Q: The target is the bacterial plasmid maintenance system killer protein: MIKNFACKETEKIFNRRISLKLPRDIQKTARRKLEILEGAEILMDLRIPPNNHLEKLSKDRNGQYSIRINDQWRICFEWRGGDAYNVEIVDYH

The starting antibody Fv, with heavy (HC) and light (LC) chains each numbered sequentially, is: VH: QVQLVQSGAEVKKPGASVKVSCKASGYTFTSAADNWMRQAPGQGLEWMGWILIISGYPTYADKFQGRVTFTLDTSISTAYMELSRLRSDDTAVYYCARWPYGEDGIVKGLSIWGQGTLVTVSS VL: DVVMTQSPLSLPVTLGQPASISCRSSQSLLDSQGKNYLHWYLQKPGQSPQLLIYLASNRFSGVPDRFSGSGSGTDFTLKISRVEAEDVGVYYCMQDYDAAVTFGQGTKLEIK

Predicted starting complex, target first:
């Protein structure tokens, strides 16, 4: 389950609100990916659908994971004890 | 090898509900999603959604949100699709299919399909 | 949702001749690791769909080598080098790049 968010815009999208700060064309997909993250009980659940590209992050996000929204945008989070923390949508150029 | 066996054909009246089962065998896969598709006579494939096998968390296609429910009985390795308030245009063959993990960790599309269940909705 | 467009929708072919089916997506199916989330299926008359090609170009287990897939991004092609009688059916492209799975309209292959 998602326990908290690192940004207000991500929380808006999770709660079925439109963000005026994030691209409109990603928000439907982003909400669906957040629902997958909410429903996941183990980290391996996030390998489905296959385009999630579950990835363990390094450097400035060491200890975090991501799943992809598209080639540019990801959902980053920390995973502890079956729960997701500090969930945020990130521009990943 | 994973096989998916679906329940038999059903005839329903408009306004009724139908529940189709999809039983899996060959239990080497622990993380997958059971997808549901339908195919009306002479038409293409239409995705209805999936359910995550481990968590039981469903995702529904927008068109079916509010009319379809996916459930699991993990004790008998069976997924269910229930469609309510049936109309004549719900007449179709209903399929379950899976994204199974392979031993190589590669997810290879929807590689495992049930045999299909014909649901006929007529007065 | 990602729209998948196949052409042709009807494909009469002479036995032993090549066949080619096109699939175009409304957005790129290519990820940053070079994988294309595009798959090809054959539905033989009276049967469930069966996987032929996964991730644009990889033959699924047991699929004859006369089937090949190519393309990237938004444009994909399935080729049959020499059509056999058992190849009759409807061919679908499918994407699982997005959370909402979508299929092409189907291409009916017939022996003329």
């Amino acid at each position: 389950m998602i326990k908290n968010f690192a940004c207000k815009e991500t929380e808006k999208i999770f709660n079925r609100r439109i963000s005026l700060k994030l691209p409109r064309d990603i928000q439907k997909t982003a909400r669906r990916k957040l629902e997958i993250l909410e429903g996941a009980e183990i980290l391996m659940d996030l390998r489905i659908p296959p385009n999630n590209h579950l990835e363990k992050l390094s450097k400035d996000r060491n200890g975090q994971y991501s799943i992809r929204i598209n080639d540019q945008w990801r959902i980053c989070f920390e995973w502890r004890g079956g729960d997701a923390y500090n969930v945020e949508i990130v521009d990943y150029h | 090898q994973v096989q998916l066996v679906q329940s038999g054909a059903e005839v329903k009246k408009p306004g009724a509900s139908v529940k189709v089962s999809c039983k899996a065998s060959g239990y080497t896969f622990t993380s997958a999603a059971d997808n549901w598709m339908r195919q009306a006579p002479g038409q293409g494939l239409e995705w209805m959604g999936w359910i995550l096998i481990i968590s039981g968390y469903p995702t529904y296609a927008d068109k079916f949100q509010g009319r379809v429910t996916f459930t699991l009985d993990t004790s008998i390795s069976t997924a269910y699709m229930e469609l309510s308030r049936l109309r004549s245009d719900d007449t179709a063959v209903y399929y379950c299919a899976r994204w199974p993990y392979g031993e190589d960790g590669i997810v290879k599309g929807l590689s495992i399909w049930g045999q299909g269940t014909l649901v006929t909705v007529s007065s | 949702d990602v729209v998948m467009t196949q052409s042709p929708l009807s494909l009469p072919v002479t036995l032993g001749q090549p066949a080619s089916i096109s699939c175009r997506s409304s957005q790129s199916l290519l990820d940053s690791q070079g994988k294309n989330y595009l798959h090809w299926y054959l539905q033989k008359p009276g049967q469930s769909p069966q996987l032929l090609i996964y991730l644009a170009s990889n033959r699924f287990s047991g699929v004859p080598d006369r089937f090949s897939g190519s393309g990237s991004g938004t444009d994909f092609t399935l080729k049959i080098s020499r059509v056999e009688a058992e190849d009759v059916g409807v061919y679908y492209c499918m994407q699982d790049y997005d959370a909402a799975v979508t299929f092409g309209q189907g291409t009916k292959l017939e022996i003329k």

A: All structures and effects on binding discussed here are computed predictions, not measurements.

Q: The first step is HC I54N. What does it do?

A: HC Ile54 only grazes the target's Glu41 and Asp45. The edit scores level with the start, which remains the parent sequence. Asparagine brushes the same residues and target Ile42, probably too lightly for its polarity to matter.

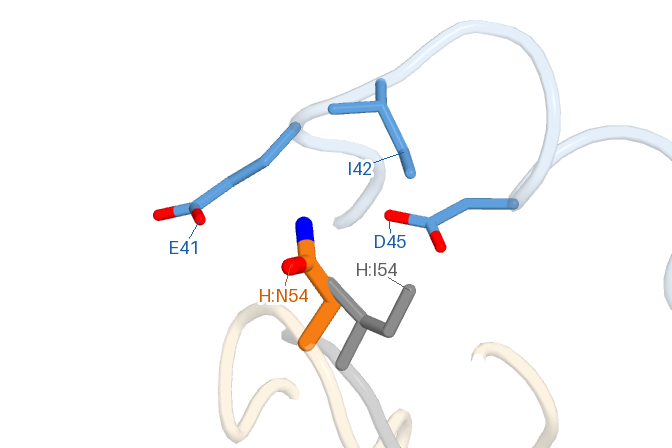
HC I54N near target Glu41, Ile42 and Asp45, with the old side chain gray, the new one orange and target residues blue. Only one of the repeated predictions is pictured each time, with dashes for its possible hydrogen bonds; the text counts only contacts that most of the models share.

Q: What about LC Y37F together with LC A99T?

A: LC Tyr37 rests against target Pro50 and His53 and hydrogen-bonds to the histidine, while LC Ala99 just reaches target Asn51. The pair scores above the parent sequence, and both edits are kept. Phenylalanine preserves the packing without the hydrogen bond, and threonine forms a hydrogen bond to Asn51. That bond may help, but the two effects cannot be separated.

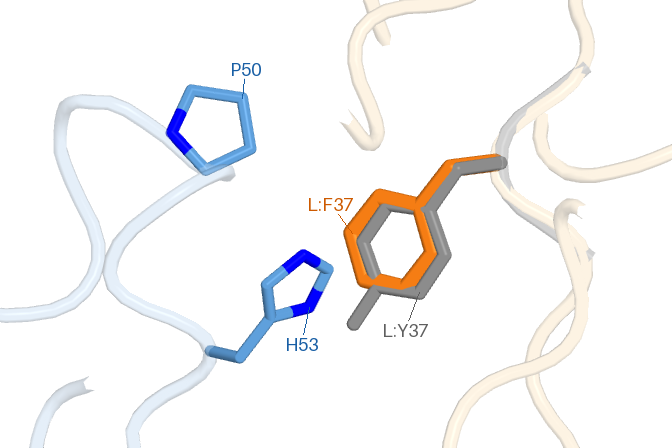
LC Y37F beside target Pro50 and His53, with the old binder overlaid on the new pose.

Q: And if that threonine changes again, with LC T99E?

A: LC Thr99 has its hydrogen bond to target Asn51. Glutamate scores far above the parent sequence and is carried forward. It forms salt bridges with target Arg32 and Lys33, lies against Thr29 and makes a backbone hydrogen bond with Asn51. A negative charge beside this positive stretch of helix is the likely reason.

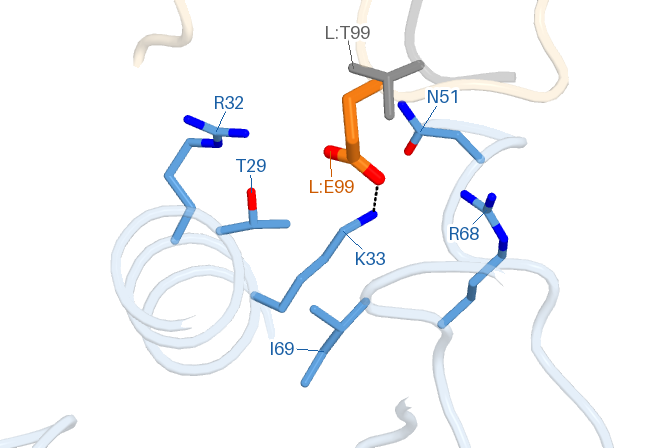
LC T99E among target Thr29, Arg32, Lys33, Asn51 and Arg68.

Q: How does LC D98W fare next door?

A: LC Asp98 has a salt bridge with target Arg68 and a backbone hydrogen bond with Asn51. This step scores far below the parent sequence and is dropped. Tryptophan retains the backbone bond and leans on target Asp71, but the salt bridge is gone, as are contacts from LC Ser32 and Gln33 to the target's Leu54–Glu55 segment. Bulk seems a poor substitute for the charge pair.

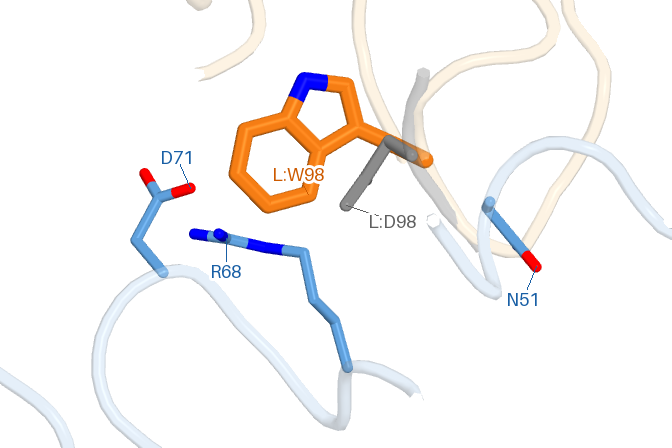
LC D98W with target Asn51, Arg68 and Asp71.

Q: What happens with HC P58T?

A: HC Pro58 makes no lasting contact with the target. The variant scores about the same as the parent sequence, which stands. Threonine finds no partner either, which may explain the indifference, although a few contacts elsewhere slip.

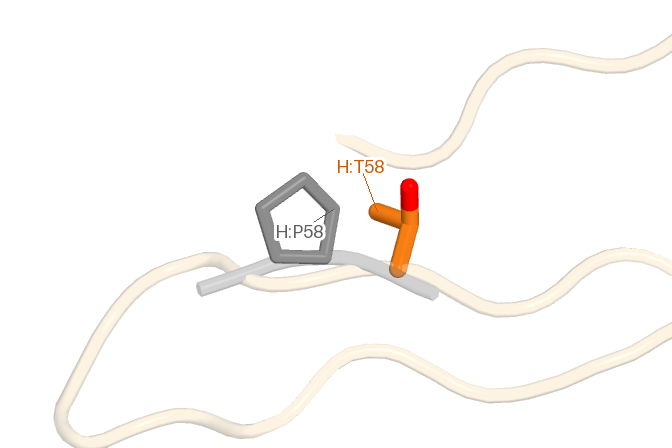
HC P58T, with no target residue close enough to be drawn.

Q: What does HC W99M do in CDR-H3?

A: HC Trp99 covers target Ile48, Pro49 and Pro50. Methionine scores below the parent sequence and is not kept. It reaches only Pro50, suggesting that a slender chain cannot replace a broad ring on this nonpolar patch.

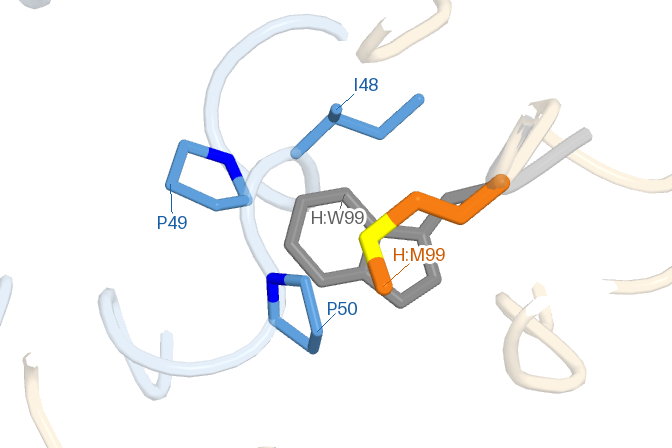
HC W99M against target Ile48, Pro49 and Pro50.

Q: And HC Y57V in CDR-H2?

A: HC Tyr57 lies along target Arg32 and Glu35. The edit scores on a par with the parent sequence, so tyrosine stays. Valine touches both residues and adds target Ile36, so the ring appears dispensable here.

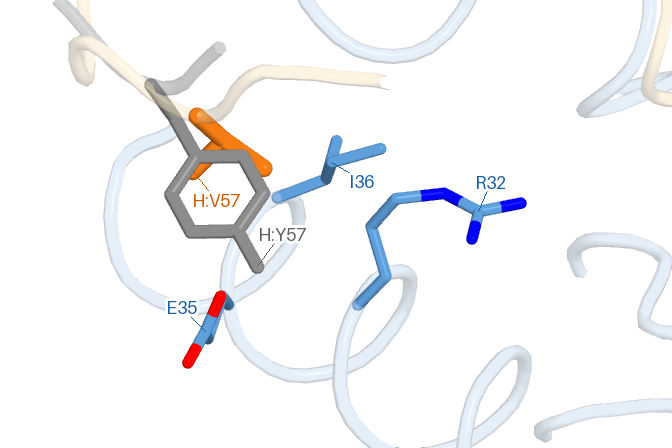
HC Y57V beside target Arg32, Glu35 and Ile36.

Q: What comes of HC Y101L?

A: In the parent sequence, HC Tyr101 sits against target Met44. Leucine scores above it, and the edit is adopted. The new side chain contacts both Met44 and target Arg47. A smaller, branched hydrocarbon may settle more easily against the methionine and the nonpolar stem of the arginine.

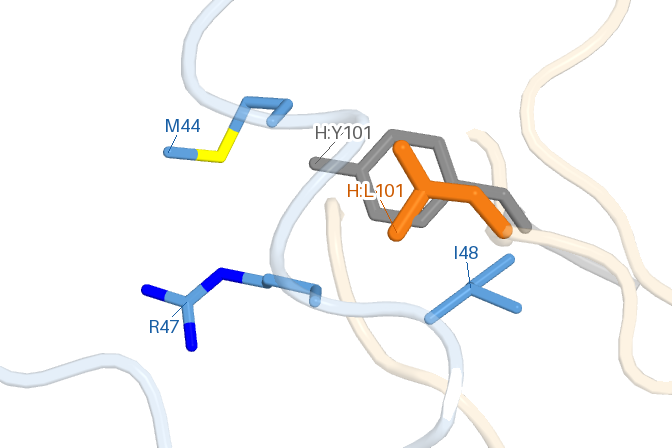
HC Y101L with target Met44, Arg47 and Ile48.

Q: How about HC W99Y?

A: HC Trp99 still spans target Ile48, Pro49 and Pro50. With tyrosine the design scores below the parent sequence, so tryptophan remains. Like methionine, tyrosine holds only Pro50. The patch seems to need the breadth of the double ring, and aromatic character alone does not supply that.

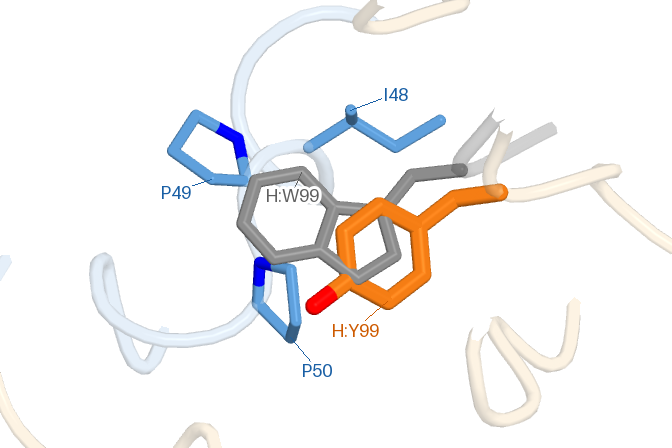
HC W99Y against target Ile48, Pro49 and Pro50.

Q: What is the effect of HC L101F?

A: HC Leu101 touches target Met44 and Arg47. Phenylalanine scores far below the parent sequence and is set aside. It keeps both contacts and adds target Ile48, but HC Leu52 loses Ile48 and HC Trp50 loses target Ile36. Since leucine also outranks tyrosine, a rigid ring may fit awkwardly here, though the contacts do not fully explain so large a drop.

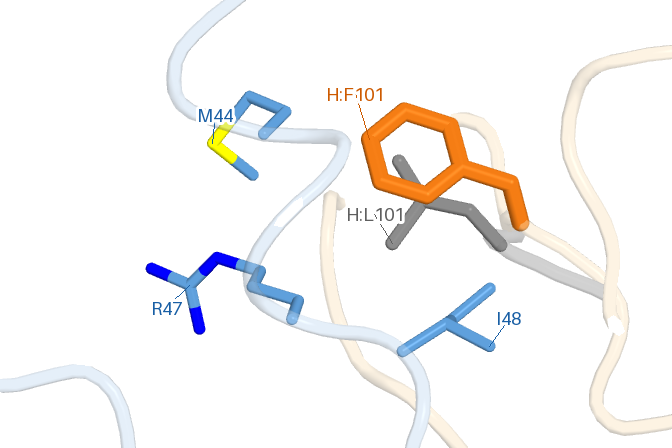
HC L101F with target Met44, Arg47 and Ile48.

Q: Where does HC S55N land?

A: HC Ser55 skims target Gly39. The result scores roughly even with the parent sequence, which is unchanged. Asparagine makes only glancing contact with target Glu35 and Gly39, as might be expected at the rim of an interface.

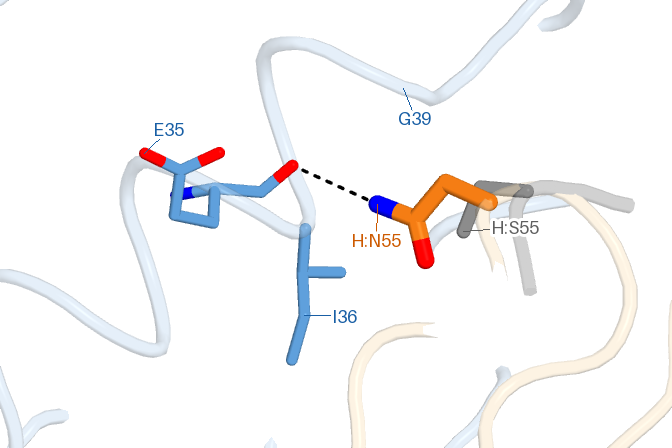
HC S55N near target Glu35, Ile36 and Gly39.

Q: What if HC Y57V is combined with LC Y97D?

A: HC Tyr57 meets target Arg32 and Glu35. LC Tyr97 nestles against target His53 and Arg68, with a hydrogen bond to Asp71 and a backbone one with His53. Together the edits score far below the parent sequence, and neither is kept. Valine holds only Glu35, while aspartate hydrogen-bonds with His53 and Arg68 but gives up the packing and the Asp71 bond. The valine edit was neutral earlier, so suspicion falls on the aspartate, though this step does not isolate it.

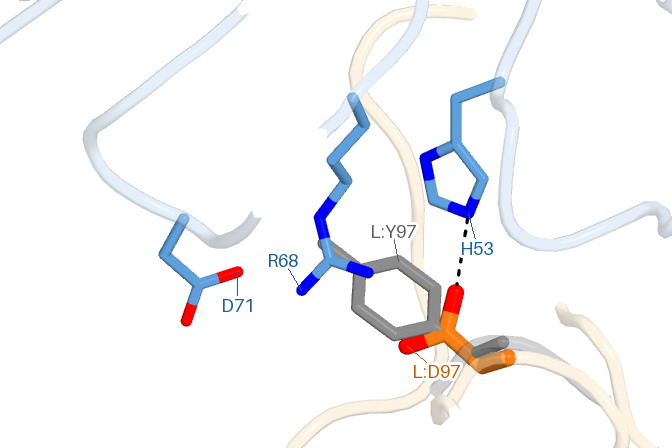
LC Y97D with target His53, Arg68 and Asp71.

Q: How does HC L52I compare?

A: HC Leu52 contacts target Ile36 and Ile48. Its isomer scores below the parent sequence, so leucine is retained. Isoleucine touches target Pro49 instead, and HC Trp50 also parts from Ile36. Branching nearer the backbone probably changes the fit, even at the same size.

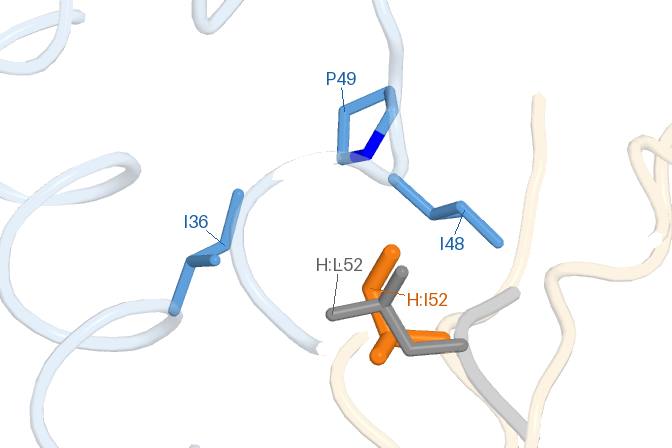
HC L52I among target Ile36, Ile48 and Pro49.

Q: And LC Y97D by itself?

A: LC Tyr97 again starts out engaging target His53, Arg68 and Asp71. Alone, the edit scores far below the parent sequence and is rejected, so it could account for the earlier pair's fall. Aspartate makes a hydrogen bond to His53 and a backbone one with Arg68, but the ring packing and Asp71 bond vanish, along with the salt bridge from LC Asp98 to Arg68. Those losses are the likely cause, perhaps compounded by placing an acid near Asp71.

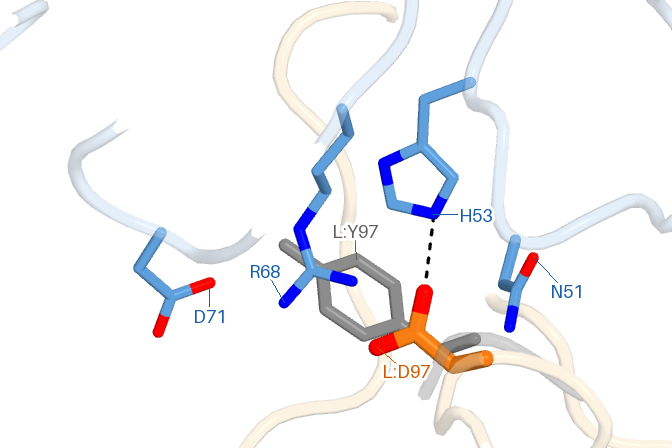
LC Y97D with target Asn51, His53, Arg68 and Asp71.

Q: What do LC D31Y and LC F37L do together?

A: LC Asp31 touches and hydrogen-bonds to target His53, and LC Phe37 presses against target Pro50 and His53. This step scores below the parent sequence and is not carried forward. Tyrosine touches His53 without the bond, leucine scarcely reaches either partner, and LC Gln33 loses target Leu54 and Glu55. The hold of CDR-L1 seems to loosen, but either edit could be responsible.

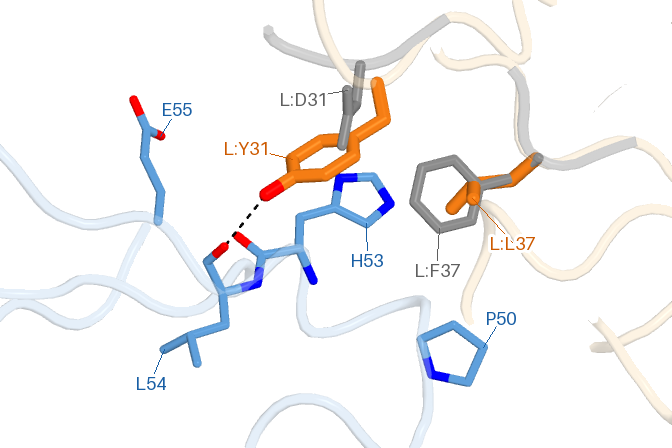
LC D31Y and LC F37L near target Pro50, His53, Leu54 and Glu55.

Q: Which design ranks highest overall?

A: It carries LC Y37F, LC A99E (by way of threonine) and HC Y101L. It scores far above the start, and its interface is predicted with confidence. Its sequence is: VH: QVQLVQSGAEVKKPGASVKVSCKASGYTFTSAADNWMRQAPGQGLEWMGWILIISGYPTYADKFQGRVTFTLDTSISTAYMELSRLRSDDTAVYYCARWPLGEDGIVKGLSIWGQGTLVTVSS VL: DVVMTQSPLSLPVTLGQPASISCRSSQSLLDSQGKNFLHWYLQKPGQSPQLLIYLASNRFSGVPDRFSGSGSGTDFTLKISRVEAEDVGVYYCMQDYDEAVTFGQGTKLEIK

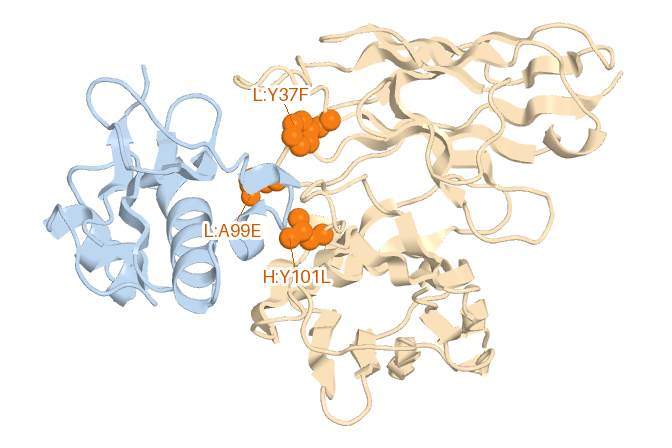
The whole final complex, with the target pale blue, the binder pale orange and side chains that differ from the start as orange spheres.

Q: What does this target want from a binder?

A: The predictions favor acids facing its basic residues: glutamate at LC 99 for target Arg32, Lys33 and Arg68, and aspartate at LC 98 for Arg68. They also favor tyrosine at LC 97, which combines packing against target His53 and Arg68 with a hydrogen bond to Asp71. LC Asp31 and Phe37 complete the setting around His53, though their separate contributions are unresolved.

On the nonpolar surface, shape appears to matter. The preferred residues are a broad tryptophan at HC 99 over target Ile48, Pro49 and Pro50, leucine at HC 52 against target Ile36 and Ile48, and leucine at HC 101 against target Met44 and Arg47. The single edits at HC 54, 55, 57 and 58 make little difference.

For predicted binding, the things to avoid are a smaller side chain at HC 99, an aromatic ring at HC 101, isoleucine at HC 52, an acid in place of the ring at LC 97, and bulk in place of the charge at LC 98.